# Designing a minibinder for a RusA family endonuclease

A histidine sits in a loop of the target, flanked by a threonine and a leucine and close to a set of strands. This patch belongs to a RusA family crossover junction endodeoxyribonuclease from Rothia, and it faces a helical minibinder of 75 residues. Every structure and binding effect described here comes from computation, and none is a laboratory measurement.

Target sequence: MQEVSFFVPGVPVPQGSKNAGVRNGRAFMYEANKKHKPWRKKIQDAAEQYRGAFAGETPVHIEETYVFERPPSVKPSKRPHMCVKPDLDKLERSTGDSVSAAKVWQDDSRVVSRFSQKLYEDETHLPLGAHITIREVTE

Starting binder: QSKRDLRRAKKLLKFVDKKLKEGAEKGEEAKAVEKIVERVKPFRDNPQVLRKFNQLLVENGYFKYMPRIARALRQ

Predicted structure:
């Protein structure tokens, strides 16, 4: 059973954009989510060591834990969970695209299951960033 | 205090090293992780030790175990 794990330090950035500039998609190369581009590169760079780990039609499971800094104004007693943007599904797309760009799997259609979560740092005391595990599904 | 917290975190890392080695030898990784969780659990309310422990896990390449341990501690 093949399994790889890596950590990408930083501020996770969702696929798709800044909220204010979304309608600009037509004439927009400068309205793309600027933070997303560097974040995708960080994920891709970290994943490249595992190029070819899941060849062909190998089915995979991915686990993604995204850890964010809690703003000082957001108190754990009042908001224990991260019920704010970025949207988890957009973080998942950013990671999937970056892992595909790193050629870790043939394409994201090989993902047959996933587990993802968004956390504030104080919930687990994990380092800020993305904690990613990919493993082959053998059953 | 800072030195004490680091010493505690290093003890936890040694335990991780030991249990993962034993689990690999016996093909019992899940049991090894369970023992690690039980060993770390007394520190669940000690952010300073846990942050240092997690940093040591990063430095030693134990990436796949970090979210697993963290999830188990929250239960």
């Amino acid at each position: 059973m093949q399994e790889v794990s890596f950590f990408v330090p930083g501020v996770p950035v969702p696929q798709g954009s800044k909220n204010a500039g979304v309608r600009n998609g037509r004439a927009f190369m400068y309205e793309a989510n600027k933070k997303h581009k560097p974040w995708r590169k960080k994920i891709q760079d970290a994943a490249e060591q595992y190029r070819g780990a899941f060849a062909g039609e190998t089915p995979v499971h991915i686990e993604e834990t995204y850890v964010f800094e809690r703003p000082p104004s957001v108190k754990p007693s009042k908001r224990p969970h991260m019920c704010v943007k970025p949207d988890l599904d957009k973080l998942e797309r950013s990671t999937g695209d970056s892992v595909s760009a790193a050629k870790v799997w043939q394409d994201d259609s090989r993902v047959v299951s996933r587990f993802s979560q968004k956390l504030y740092e104080d919930e687990t005391h994990l380092p800020l960033g993305a904690h990613i595990t990919i493993r082959e599904v053998t059953e | 205090q800072s030195k004490r917290d680091l010493r505690r975190a290093k003890k936890l890392l040694k335990f991780v090293d030991k249990k993962l080695k034993e689990g690999a030898e016996k093909g019992e990784e899940a049991k090894a992780v369970e023992k690690i969780v039980e060993r770390v659990k007394p520190f669940r309310d000690n952010p300073q030790v846990l942050r240092k422990f997690n940093q040591l896990l990063v430095e030693n390449g134990y990436f796949k175990y970090m979210p697993r341990i963290a999830r188990a501690l929250r239960q």

At the start, the binder's helix 3 lies against the target's H125 loop, while helix 4 touches both that loop and the strands. Each variant is made from the best design so far, the incumbent, and compared with it. All mutations are in the binder.

## 1. R51H

What happens when R51, in helix 3, becomes histidine?

Result: The predicted effect is strongly negative, and the starting design stays. R51 forms a salt bridge with the target's E121 and rests against its H125. With histidine, the binder has no reliable placement. Being shorter and mostly uncharged, histidine is probably a poor partner for the glutamate.

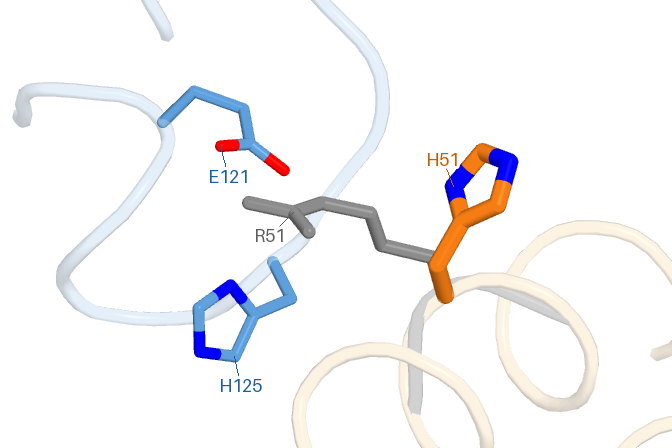
R51H laid onto the earlier pose near E121 and H125, with the old side chain gray, the new one orange and target residues blue. Dashes in these pictures mark polar contacts in a single prediction; the text counts only contacts that most of the models share.

## 2. P47Y

How does tyrosine fare in place of P47, earlier in the same helix?

Result: Predicted binding is much weaker, so the mutation is dropped. P47 lies against the target's H125, whereas the tyrosine variant settles into no dependable pose. Proline is compact and restricts the backbone, and a large aromatic side chain may crowd the loop or alter how the helix begins.

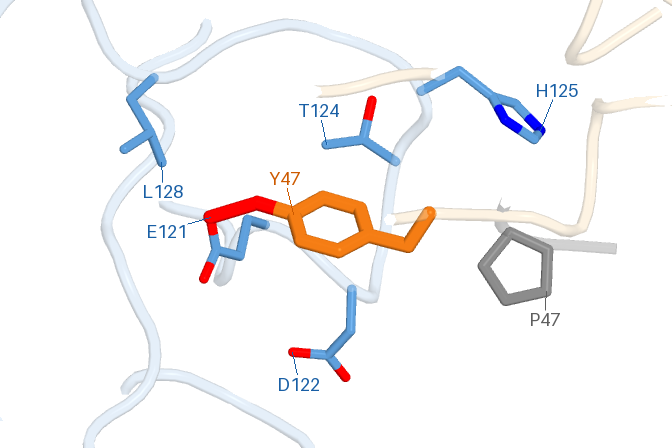
P47Y beside the target's E121, D122, T124, H125 and L128.

## 3. K64S

What does replacing K64 with serine do in helix 4?

Result: The mutation is expected to hurt and is not kept. The lysine's salt bridge to the target's E3 gives way to a backbone hydrogen bond with its S5. The binder's M66 also loses contact with the target's L126. The new bond apparently does not make up for these losses.

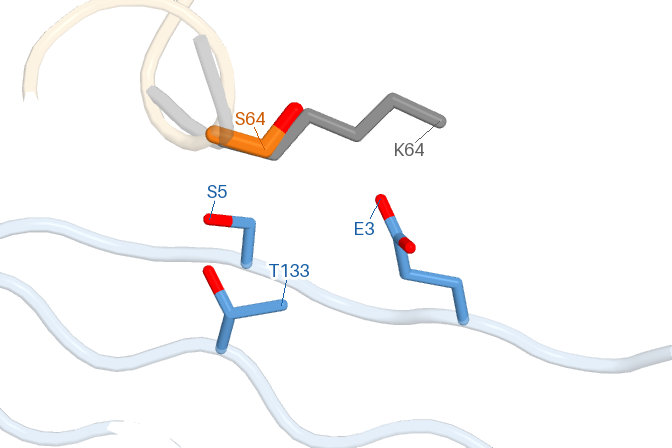
K64S with the target's E3, S5 and T133.

## 4. L50M

What follows from exchanging L50, in helix 3, for methionine?

Result: Predicted binding is stronger, and this variant becomes the incumbent. Both side chains pack against the target's H125, although the binder's R51 now stops doing so. The contacts alone do not explain the gain. One possibility is that flexible, unbranched methionine fits the histidine ring more closely.

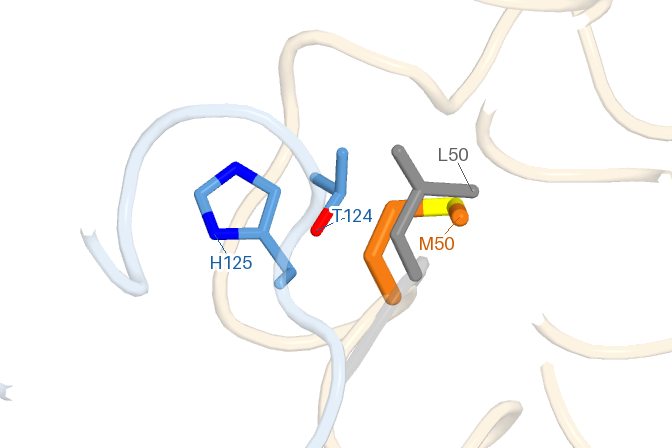
L50M next to the target's T124 and H125.

## 5. N54L

How does the design respond to leucine at N54, a turn further along helix 3?

Result: This is expected to hurt badly, and N54 stays. The asparagine hydrogen-bonds to the backbone of the target's H125 and touches L126. Leucine is similar in size, but its side chain cannot form hydrogen bonds. The variant has no trustworthy pose, which suggests that the polar link helps position the binder.

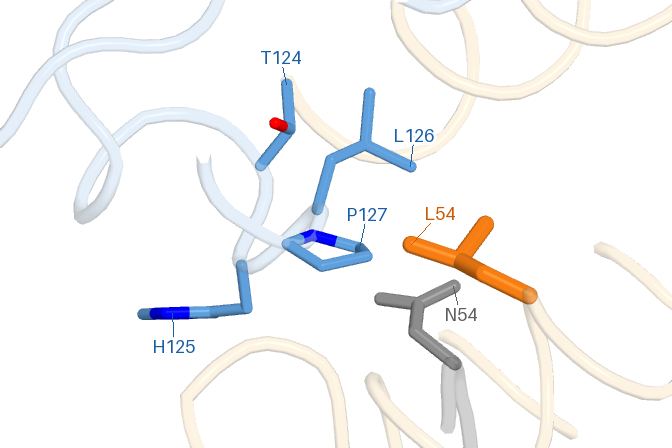
N54L laid onto the earlier pose, with the target's T124, H125, L126 and P127.

## 6. F63H

What if F63, in helix 4, becomes histidine?

Result: The predicted effect is sharply negative, leaving the incumbent unchanged. F63 lies across the target's strand residues S5, F6 and F7. With histidine, the binder's position becomes uncertain. A smaller, more polar ring probably covers this partly hydrophobic surface less well.

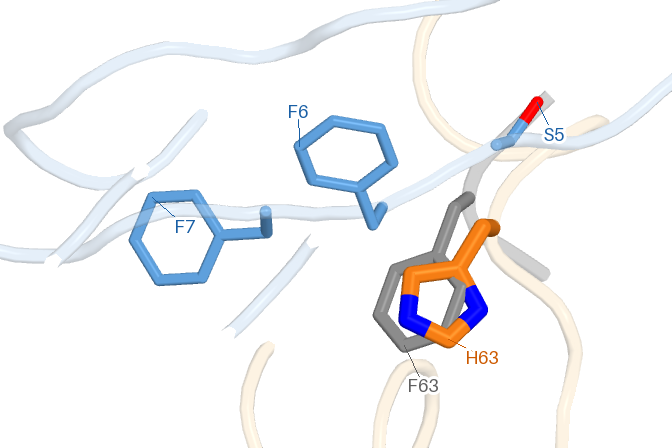
F63H near the target's S5, F6 and F7.

## 7. N54Y

What does tyrosine do in place of N54?

Result: Predicted binding is far weaker, and the variant is set aside. Y54 packs against the target's H125, L126 and P127, but the hydrogen bond to the H125 backbone is gone. Together with the leucine variant, this suggests that broader packing is no substitute for a well-placed amide.

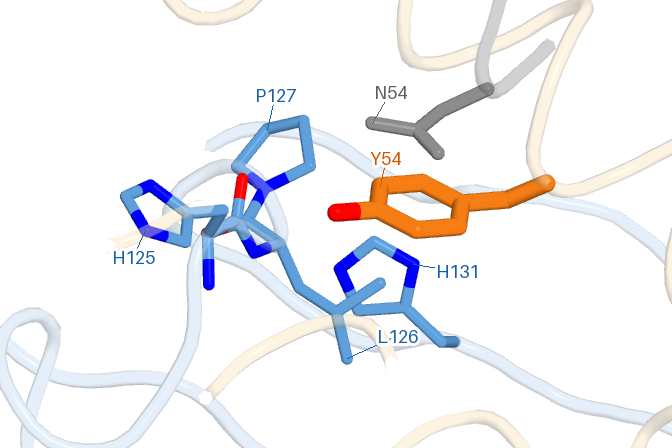
N54Y with the old binder laid onto the new pose, near the target's H125, L126, P127 and H131.

## 8. R74L

What comes of putting leucine at R74, near the end of helix 4?

Result: The mutation is expected to hurt greatly, so arginine remains. In the incumbent, R74 hydrogen-bonds to the target's Q117, forms a salt bridge with E123 and lies against T124. The leucine variant yields no reliable pose. Leucine offers neither the reach nor the polar end of arginine, and either loss could matter.

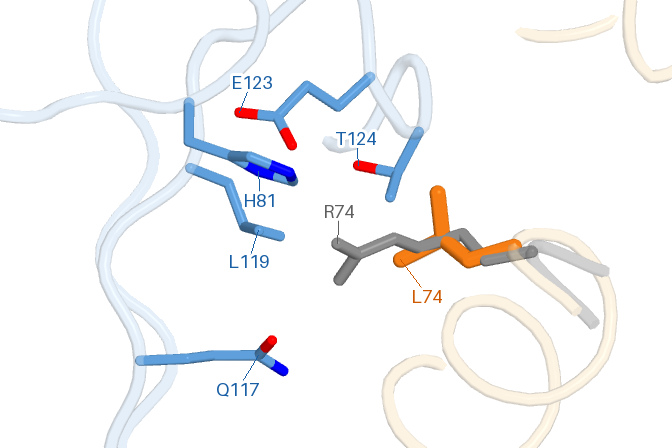
R74L laid onto the earlier pose among the target's H81, Q117, L119, E123 and T124.

## 9. L6K and N54Y

What happens when L6K, in helix 1, accompanies N54Y?

Result: The predicted effect is negative, and neither mutation is kept. Binder position 6 makes no persistent target contact as either leucine or lysine. Y54 again trades the hydrogen bond to the target's H125 backbone for packing along H125, L126 and P127. The setback is smaller than with N54Y alone, a difference the contacts do not explain.

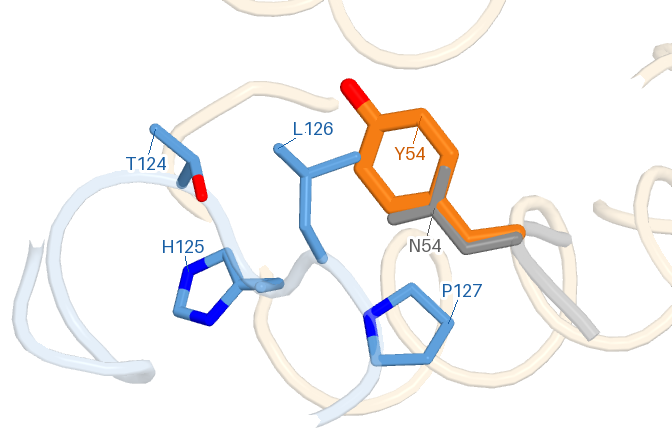
N54Y in the double mutant, beside the target's T124, H125, L126 and P127.

## 10. R71Q

How does glutamine compare with R71 in helix 4?

Result: The mutation is expected to help, and it joins M50 in the incumbent. R71 forms a salt bridge with the target's E63 and packs against F115, whereas Q71 only grazes Q117. The contacts give no clear reason for the improvement, but a salt bridge in a model is evidently not always worth keeping.

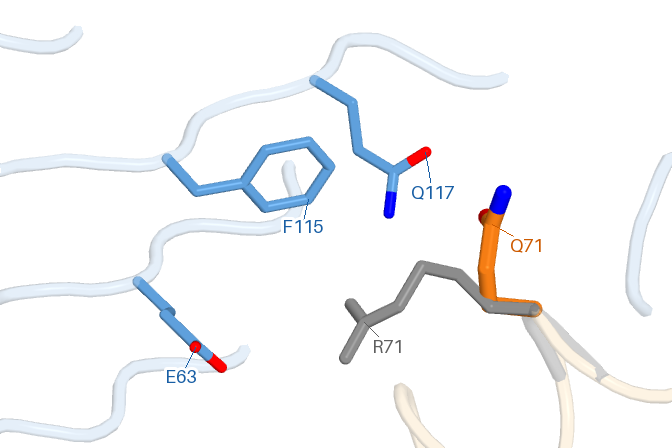
R71Q with the target's E63, F115 and Q117.

## 11. F63H

What does F63H do now that the binder carries Q71?

Result: Once more, predicted binding is much weaker, and F63 stays. The phenylalanine's packing on the target's S5, F6 and F7 gives way to an uncertain pose. The repeat supports the inference that this strand prefers a nonpolar ring.

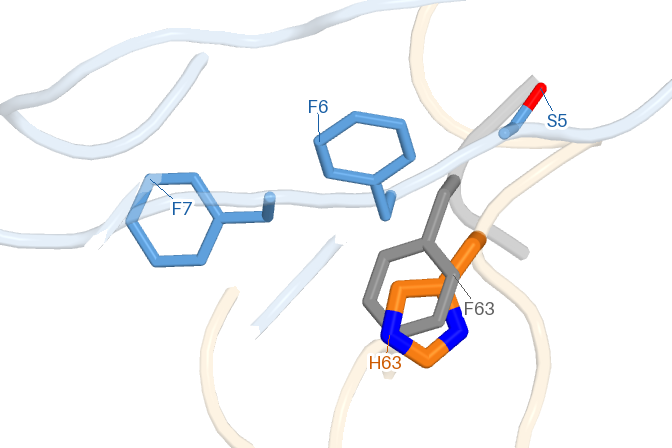
F63H in the Q71 background, near the target's S5, F6 and F7.

## 12. R74Q

What about glutamine in place of R74?

Result: The predicted effect is strongly negative, and the incumbent holds. R74 pairs with the target's E123 and packs against T124, while Q74 merely brushes both. Glutamine is polar but shorter and neutral, and seems unable to engage this surface as fully.

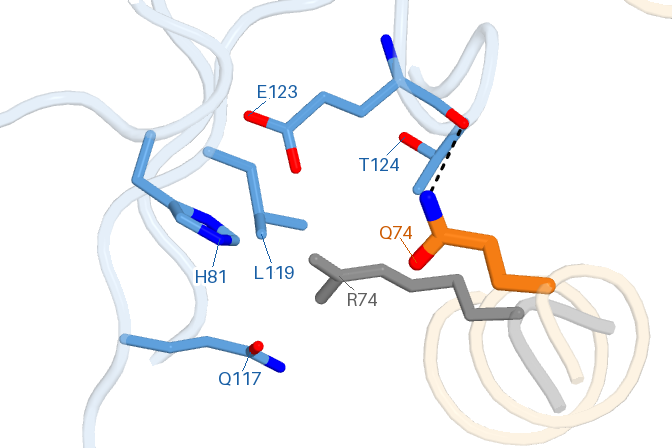
R74Q among the target's H81, Q117, L119, E123 and T124.

## 13. Q71I and R74Y

How do Q71I and R74Y behave together in helix 4?

Result: Predicted binding is stronger, and both mutations are carried forward. Where Q71 only skims the target's Q117, I71 packs against F115, a natural partner for a hydrophobic side chain. Y74 keeps the contact with the target's T124 but gives up the salt bridge to E123, so a positive charge is not essential here. The binder's Q75 also gains a hydrogen bond to the target's Q117. This comparison alone cannot divide the credit between the mutations.

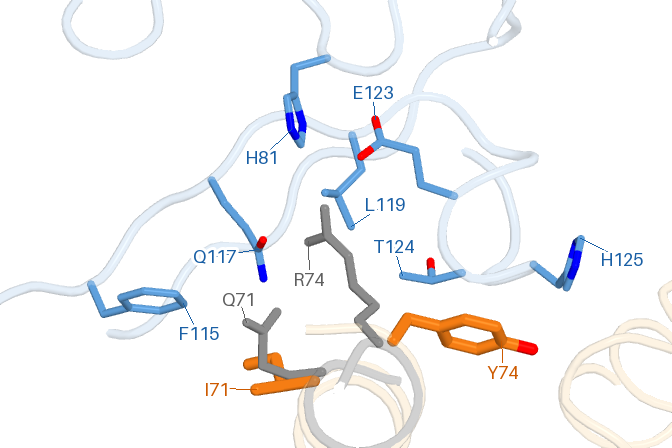
Q71I and R74Y with the target's H81, F115, Q117, L119, E123, T124 and H125.

## 14. Y74Q

What happens if Y74 becomes glutamine while I71 stays?

Result: This is expected to hurt severely, so Y74 is retained. Q74 still packs against the target's T124, but the binder's Q75 loses its hydrogen bond to the target's Q117. Arginine and tyrosine both have long side chains with broad, flat ends. That shape may be what leucine and glutamine fail to supply here.

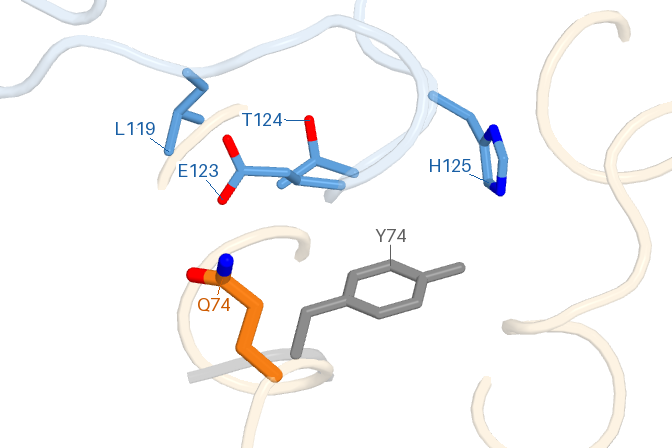
Y74Q beside the target's L119, E123, T124 and H125.

## 15. N54Y

How does N54Y fare alongside I71 and Y74?

Result: The predicted effect is heavily negative, and N54 is kept. The incumbent has the asparagine's hydrogen bond to the target's H125 backbone and its contact with L126, whereas the variant has no dependable pose. The changes in helix 4 do not appear to make that bond dispensable.

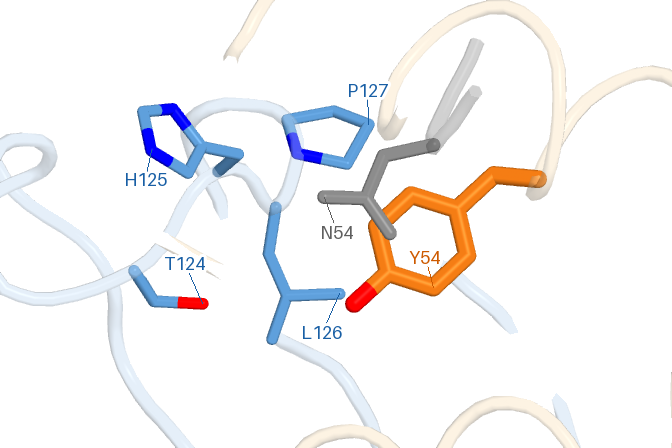
N54Y in the I71 and Y74 background, near the target's T124, H125, L126 and P127.

## 16. N54Y and F63H

What is the effect of combining N54Y with F63H?

Result: Predicted binding is far weaker, and both are discarded. The pair alters the residue holding the target's H125 and L126 as well as the one covering its S5, F6 and F7, and the binder cannot be placed reliably. Each mutation is unfavorable alone, and there is no sign that one compensates for the other.

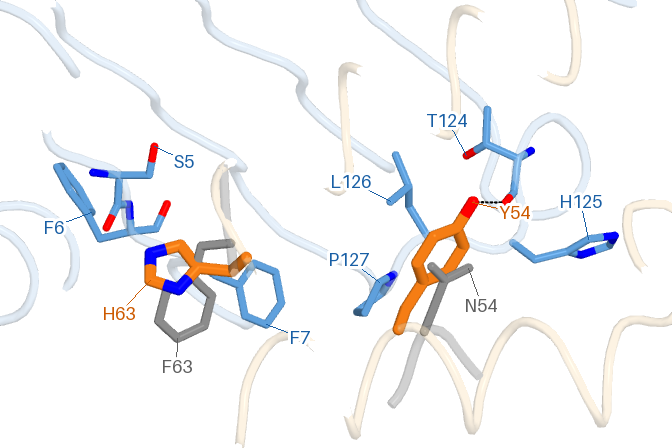
N54Y and F63H with the target's S5, F6, F7, T124, H125, L126 and P127.

## 17. I71Q

What happens when I71 returns to glutamine while Y74 stays?

Result: The reversal is expected to hurt a great deal, and I71 remains. Isoleucine packs against the target's F115, while the glutamine variant has no credible pose. Q71 improves on arginine when the binder has R74, yet fares poorly beside Y74. The two positions therefore seem coupled, with tyrosine perhaps relying on the neighboring hydrophobic contact.

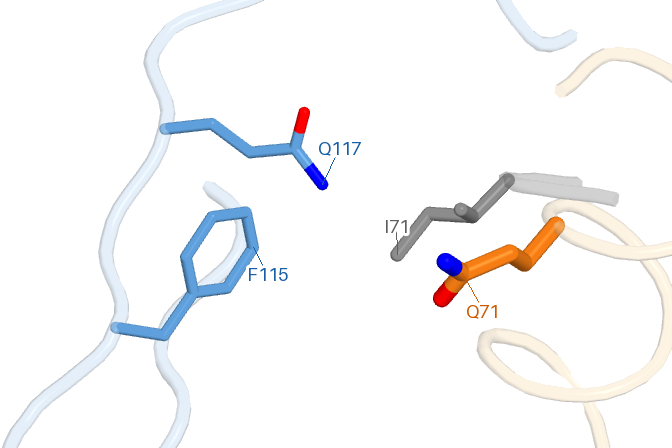
I71Q near the target's F115 and Q117.

## What this target wants from a binder

The best design overall comes from variant 13 and differs from the start by L50M, R71I and R74Y. Its predicted binding is much stronger than the starting design's, and its interface is modelled with confidence.

Final binder: QSKRDLRRAKKLLKFVDKKLKEGAEKGEEAKAVEKIVERVKPFRDNPQVMRKFNQLLVENGYFKYMPRIAIALYQ

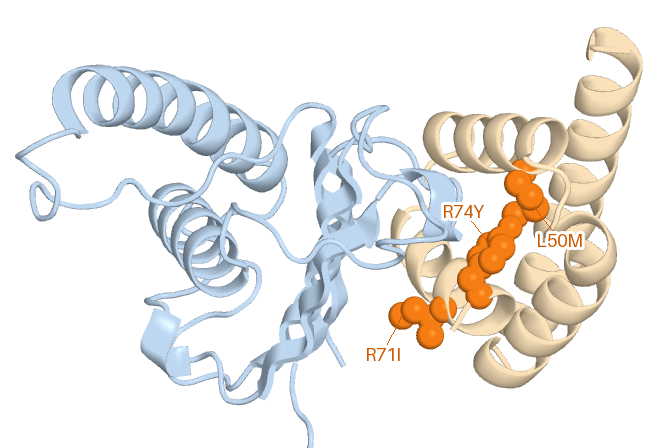
The whole final complex, with the target pale blue, the binder pale orange and the side chains that differ from the start shown as orange spheres.

Around the target's H125, the predictions favor compact P47 and flexible M50 against the histidine, with the amide of N54 hydrogen-bonding to its backbone. They also favor long, positively charged side chains at binder positions 51 and 64, where R51 reaches the target's E121 and K64 its E3.

On the strands, they favor the nonpolar ring of F63 over the target's S5, F6 and F7. At the end of helix 4, the preferred combination is hydrophobic I71 against the target's F115 and large, aromatic Y74 against its T124, with the binder's Q75 bonding to the target's Q117. The binder's V58, M66, P67 and A70 add nonpolar contacts with the target's F7, T124, L126, P127 and H131, though no variant tests them.

The predictions argue against tyrosine at binder position 47, histidine at 51 or 63, leucine or tyrosine at 54, serine at 64, and leucine or glutamine at 74. They also disfavor glutamine at 71 when 74 is tyrosine, so those two residues are best chosen together.